The target is the cell division ATP-binding protein FtsE from Alphaproteobacteria.

Target sequence: MIELEQVAYGYGTGTLLSGVTMSLAQGSFHFLTGPSGAGKTTLMKLCYGELVAEQGSVALFGQNVREMQRDDVADVRRRIGVVHQDCQFLDHLSLAENIMLPLTVSGRALHDPSELQELLAWVGLERQAHAKPPELSGGERQRAALARAVIMSPDVILADEPTGNVDWEMSVRLLQLLVELNRMGKTVMIATHDMNLIRSAKSQVQARVLRISNHQVASAGADL

Starting minibinder sequence: MTKEEKVKKYLKLFKKHFPYLSKKQLKVVEKLIESFDFEEYSNEKKFYKDFMIVFKMFFHQVR

Every structure and binding outcome here comes from computation, not measurement.

## Variant 1: positions 32, 49 and 63

Is predicted binding lost when the binder takes Leu32→Met, Lys49→Glu and Arg63→Asp? Yes, it declines sharply. In the starting design, helical Leu32 grazes the target's Leu101 and Val105, helical Lys49 its Gln88 and Phe89, and terminal Arg63 the stretch from Arg70 to Arg77. The variant has no reliable modelled placement, so contacts cannot identify the responsible edit. The starting design remains the parent.

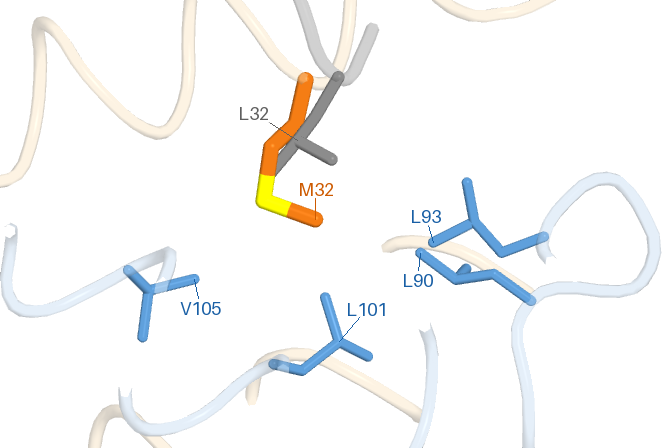
Leu32→Met with target Leu90, Leu93, Leu101 and Val105; in close-ups the old side chain is gray, the new one orange and target residues blue. These views use one predicted model apiece and draw its polar contacts as dashes; the description keeps to bonds found in a majority of the models.

## Variant 2: position 50

Asp50→Glu: keep or toss? Either, since predicted binding is about the same, and the parent stays. Both acids rest against the target's Leu90 from binder helix 4. The longer glutamate adds hydrogen bonds to target His92 and the Asp91 backbone, but nearing Asp91's negative charge may cancel that benefit.

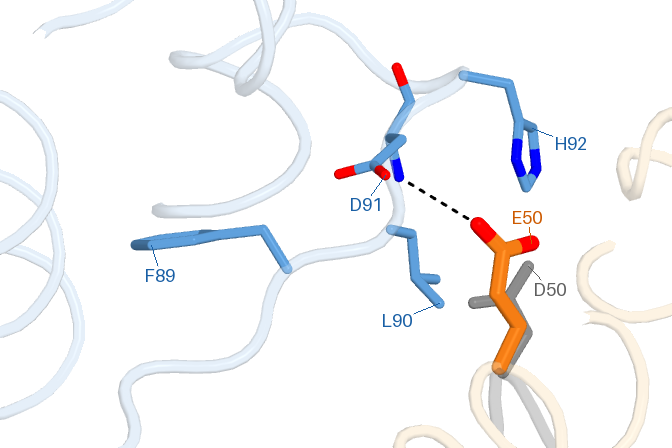
Asp50→Glu with target Leu90, Asp91 and His92.

## Variant 3: positions 56 and 61

How do Lys56→Arg and Gln61→Tyr affect complex formation? It is predicted to be strongly favoured. Both sit in helix 4. Lys56 has no steady partner, whereas arginine hydrogen-bonds to target Gln88. Tyr61 retains glutamine's backbone hydrogen bond to target Arg78 and its contact with Pro102 and Val105, while also lying against Arg78 and Met152. The ring plausibly covers this largely nonpolar patch better, though the edits' contributions cannot be separated. Both carry forward in the new parent.

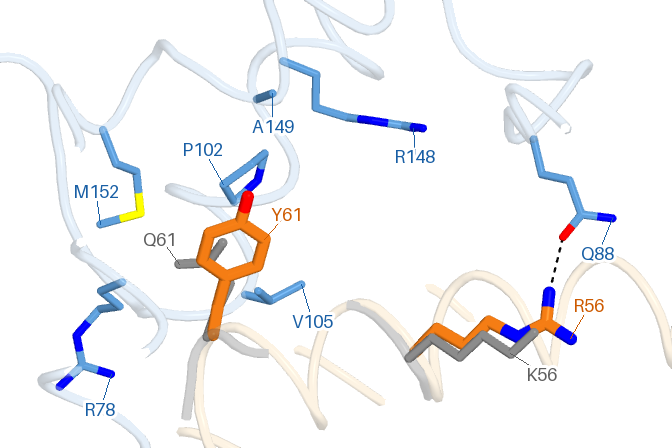
Gln61→Tyr and Lys56→Arg with target Arg78, Gln88, Pro102, Val105 and Met152.

## Variant 4: positions 20, 28 and 56

Is modelled binding lost with Tyr20→Trp, Val28→Leu and Arg56→Gln? Yes, it declines, and the parent stays. Tryptophan preserves the binder loop's contact with target Arg70. In helix 2, Leu28 meets target Gly107 where valine met Thr104, and Gln56 gives up arginine's hydrogen bond to target Gln88. Either the displaced packing or the lost bond could matter, but no edit is isolated.

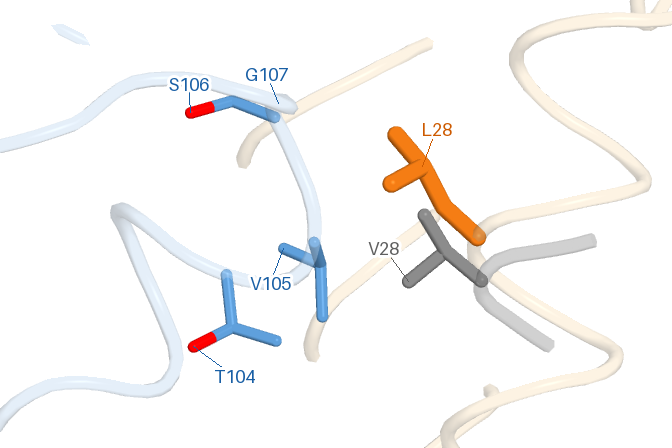
Val28→Leu with target Thr104, Val105 and Gly107.

## Variant 5: position 20

Tyr20→His: keep or toss? Either, as predicted binding is essentially unaffected, so tyrosine stays. Histidine leans on the target's Arg70 just as tyrosine and tryptophan do, suggesting that this loop contact accepts different flat rings.

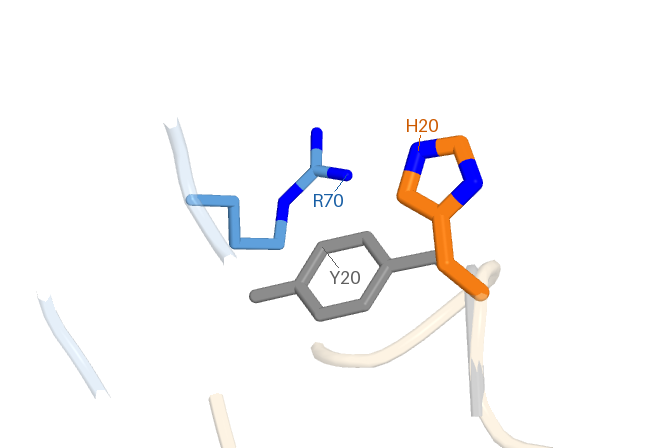
Tyr20→His with target Arg70.

## Variant 6: position 60

What does His60→Glu do to complex formation? It is predicted to be disfavoured, and histidine is retained. From helix 4, His60 nestles against target Tyr48 and Arg77 and hydrogen-bonds to the backbone of Arg77 and Ile80. Glutamate instead touches and hydrogen-bonds to target His84, while binder Tyr61 loses its packing against Arg78. A carboxylate cannot donate hydrogen bonds to backbone carbonyls as histidine can, which may explain why it leaves the site.

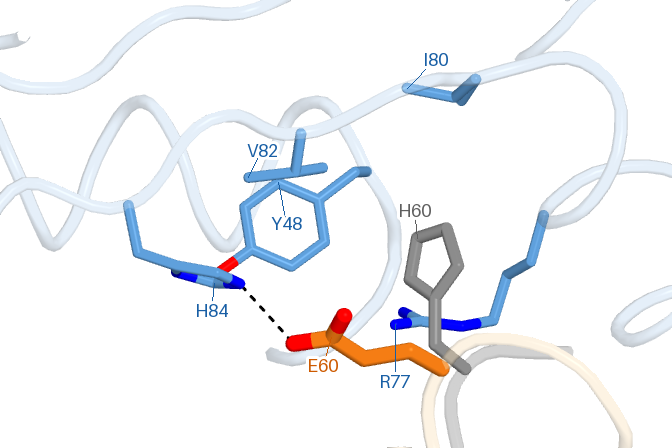
His60→Glu with target Tyr48, Arg77, Ile80 and His84.

## Variant 7: positions 62 and 63

Is predicted binding lost with Val62→Phe and Arg63→Glu? Yes, it falls steeply, and the parent stays. At the end of helix 4, Val62 sits against target Val105, but phenylalanine only brushes Ala74 and Arg78. Residue 63 trades contact with target Arg70 for a salt bridge to Arg77, and binder Arg56 gains one to Asp86. These charge pairs may fail to repay the lost packing, though neither edit can be blamed alone.

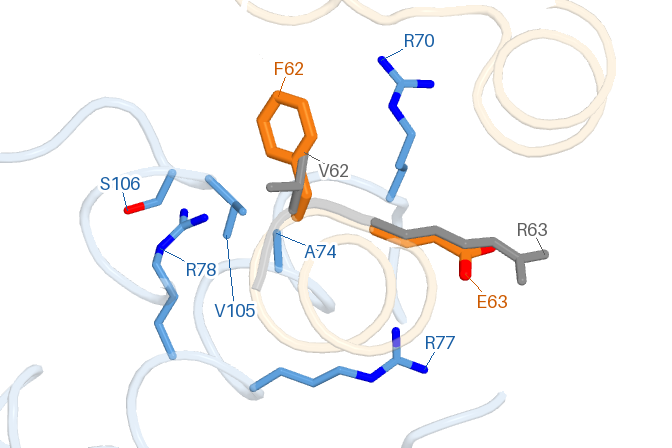
Val62→Phe and Arg63→Glu with target Arg70, Ala74, Arg77, Arg78 and Val105.

## Variant 8: position 28

Val28→Ala: keep or toss? Toss, because predicted binding worsens. Valine rests on the target's Thr104, which alanine scarcely reaches. Binder Leu32 gains contact with target Leu101, but a lone methyl at position 28 probably leaves too little nonpolar surface buried.

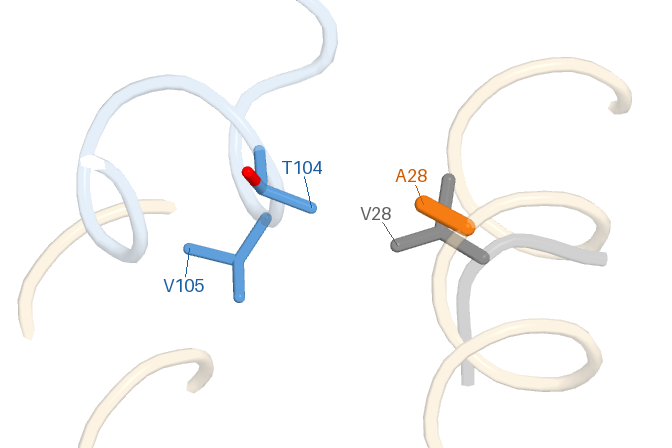
Val28→Ala with target Thr104 and Val105.

## Variant 9: position 50

How does Asp50→Tyr affect complex formation? It is predicted to make little difference, so the parent stays. Tyrosine keeps the contact with target Leu90 and also touches and hydrogen-bonds to Asp91. As with glutamate, extra contacts from this position bring no evident benefit.

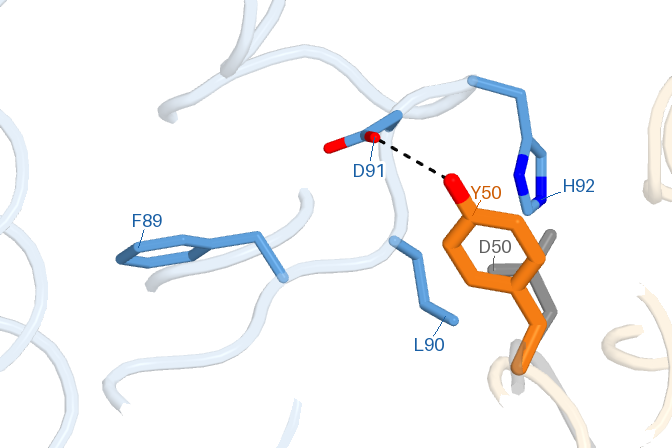
Asp50→Tyr with target Leu90, Asp91 and His92.

## Variant 10: positions 28, 57 and 63

Is modelled binding lost with Val28→Ile, Met57→Tyr and Arg63→Asn? No, it improves, and all three edits enter the new parent. Ile28 meets target Val105 in place of Thr104. In helix 4, Tyr57 keeps methionine's contacts with target Leu101, Val105 and Arg148, adds Pro102, and hydrogen-bonds to Arg148. A ring bearing a hydroxyl seems suited to this nonpolar patch edged by arginine. Asn63 stays against target Arg70, now hydrogen-bonding to it and, through the backbone, to Arg77.

Elsewhere, binder Leu32 reaches target Leu101, binder Lys49 hydrogen-bonds to the target's Phe89 backbone, and binder Arg56 settles against target His84. The credit belongs to the edits as a group.

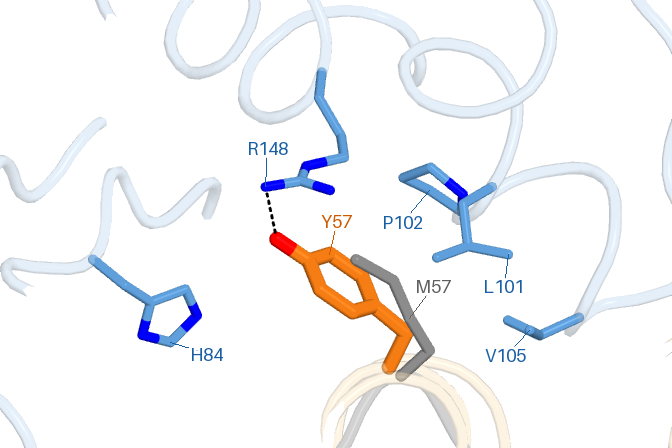
Met57→Tyr with target Leu101, Pro102, Val105 and Arg148.

## Variant 11: position 50

Asp50→Ser: keep or toss? Keep, since predicted binding improves, making this the parent. Serine only skims the target's Leu90, where aspartate rested against it. Binder Leu32 loses target Leu101, and binder Lys49 loses its links to target Phe89 and Asp91, so the contacts do not explain the gain. A small, neutral residue may simply be easier to accommodate beside Leu90 and the acidic Asp91.

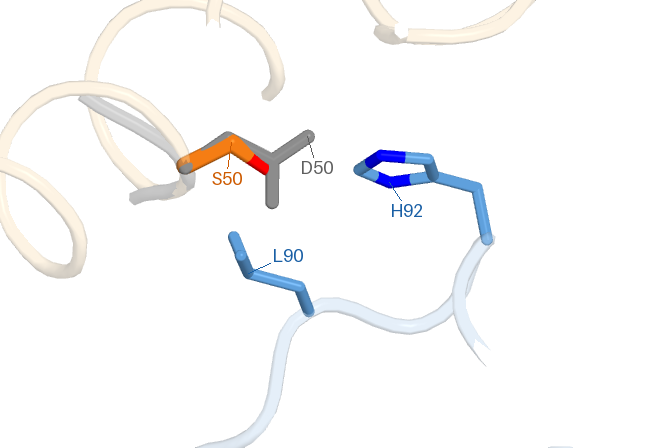
Asp50→Ser with target Leu90 and His92.

## Variant 12: positions 29 and 58

What do Val29→Ala and Phe58→His do to complex formation? It is predicted to be strongly disfavoured, and the parent stays. Position 29, in helix 2, has no steady target contact either way. In helix 4, His58 touches target Val105 as phenylalanine does, and binder Leu32 regains target Leu101. These contacts leave the drop unexplained. A more polar ring may suit Val105 poorly, or either edit may disturb the binder's own packing.

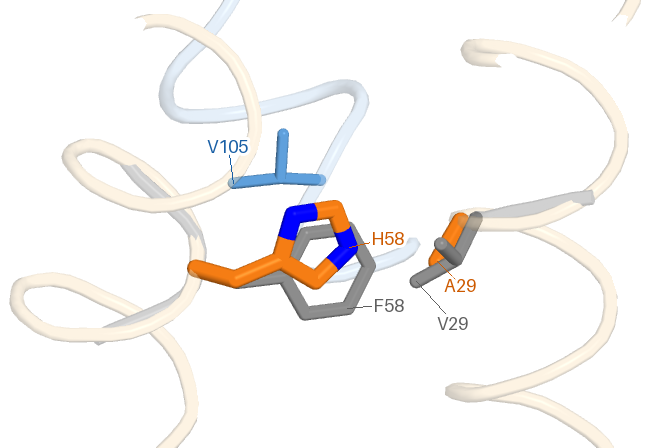
Phe58→His and Val29→Ala with target Val105.

## Variant 13: positions 50 and 53

Is predicted binding lost with Ser50→Asp and Ile53→Val? Yes, it declines, and the parent stays. Aspartate restores contact with target Leu90, and binder Lys46 gains a salt bridge to target Asp91. Shortening Ile53 in helix 4 preserves contact with target Gln88 and Leu90 but loses Phe89. That may cost something, yet undoing the favourable serine edit could account for the decline by itself.

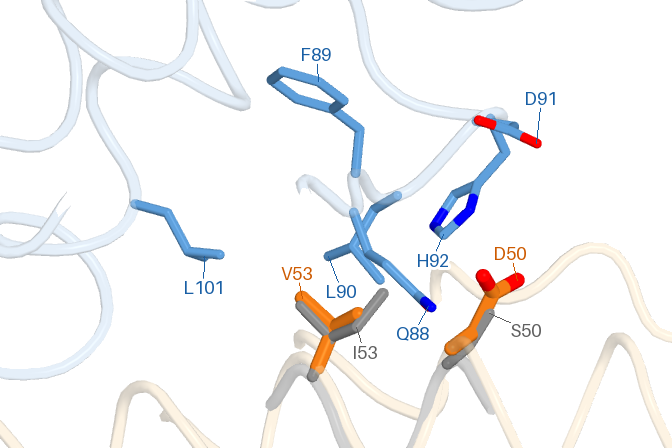
Ile53→Val and Ser50→Asp with target Gln88, Phe89, Leu90 and Asp91.

## Variant 14: position 37

Asp37→Leu: keep or toss? Toss, as modelled binding worsens. Asp37, in a binder loop, lies against the target's His92, whereas leucine finds no steady partner. Binder Ser35 also loses its backbone hydrogen bond to His92. Binder Glu39 and Tyr41 now engage that histidine and binder Phe36 reaches target Leu90, apparently without compensating. The polar aspartate may help hold this loop in position.

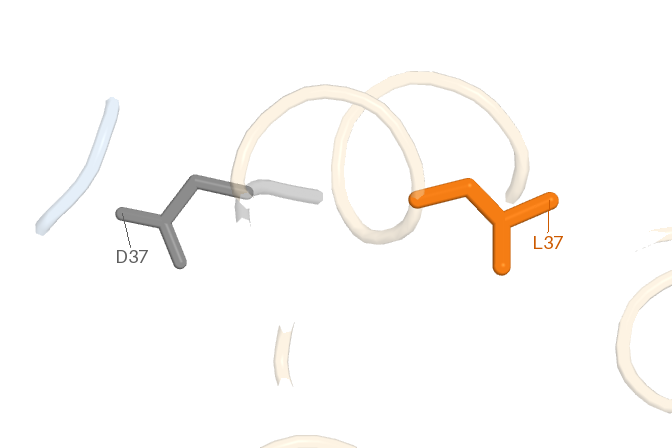
Asp37→Leu, with the old binder laid onto the new pose and no target residue close enough to draw.

## Variant 15: positions 56 and 58

How do Arg56→Ala and Phe58→Met affect complex formation? It is predicted to be strongly disfavoured, so the parent stays. Alanine loses arginine's contact with target His84 and its salt bridge to Asp86. Met58 extends beyond target Val105 to Leu101, Pro102 and Arg148, and the binder shifts. Its Leu32 gains contacts with target His92 and Leu101, and its Phe51 with Leu90. Meanwhile, its Ser35 loses the backbone bond to target His92, and its Lys49 and Ile53 leave target Gln88 and Phe89, respectively. Either edit could contribute to the drop.

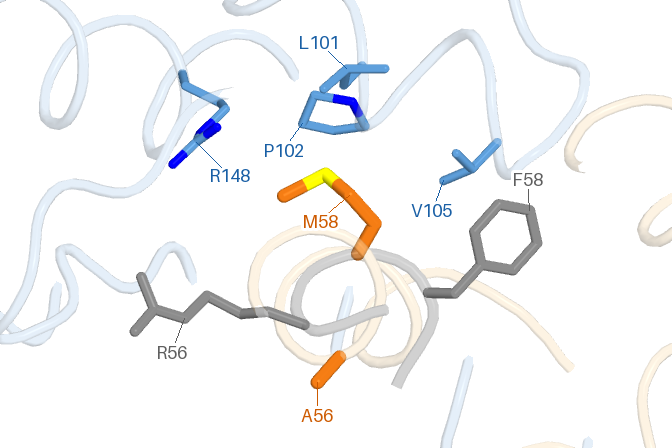
Phe58→Met and Arg56→Ala with target Leu101, Pro102, Val105 and Arg148, the old binder laid onto the new pose.

## Variant 16: position 58

Is predicted binding lost with Phe58→Leu? Yes, it declines sharply, and phenylalanine stays. Leucine touches target Leu101 and Pro102 as well as Val105, but the binder shifts, with the same gains and losses elsewhere as in variant 15. Here Arg56 is retained, so replacing Phe58 is enough to cause the shift. Since the histidine and methionine variants also fare much worse, a large nonpolar ring probably helps seat the binder.

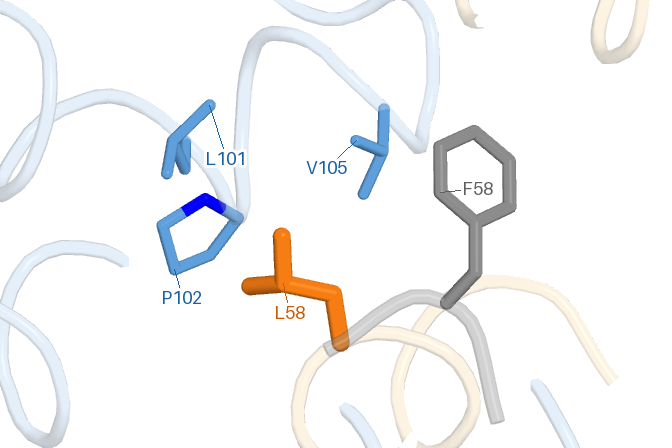
Phe58→Leu with target Leu101, Pro102 and Val105, the old binder laid onto the new pose.

## What the target wants

The best design overall is variant 11, carrying Val28→Ile, Asp50→Ser, Lys56→Arg, Met57→Tyr, Gln61→Tyr and Arg63→Asn. It is predicted to bind far better than the start, with a confidently modelled interface.

Final sequence: MTKEEKVKKYLKLFKKHFPYLSKKQLKIVEKLIESFDFEEYSNEKKFYKSFMIVFRYFFHYVN

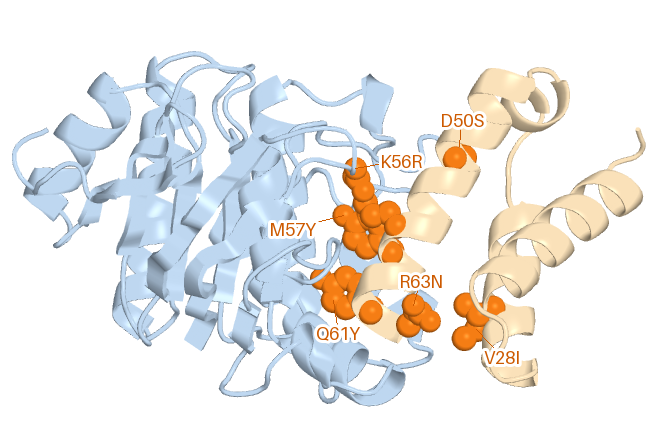
The whole final complex, with the target pale blue, the binder pale orange and side chains that differ from the start as orange spheres.

The predictions favour an interface carried by binder helix 4. Tyr57, Phe58, Tyr61 and Val62 cover the target's nonpolar patch around Pro102 and Val105, joined by Ile28 from helix 2, while Ile53 and Val54 cover target Leu90. Binder Phe59 and His60 engage target Arg77, with histidine hydrogen-bonding to the backbone. Around these, the models favour Arg56 facing target Asp86, Asn63 beside target Arg70, small neutral Ser50, and Asp37 beside target His92. Support for Ile28, Arg56, Tyr57, Tyr61 and Asn63 comes only from combined edits, while position 20 accepts tyrosine or histidine.

The predictions argue most strongly against replacing Phe58, and also against alanine at 28, leucine at 37 and glutamate at 60. Bulk at 62, an acid at 63 and removal of Arg56 are suspect, though never tested alone. Extra contacts are a poor guide when they come at the expense of the binder's seating.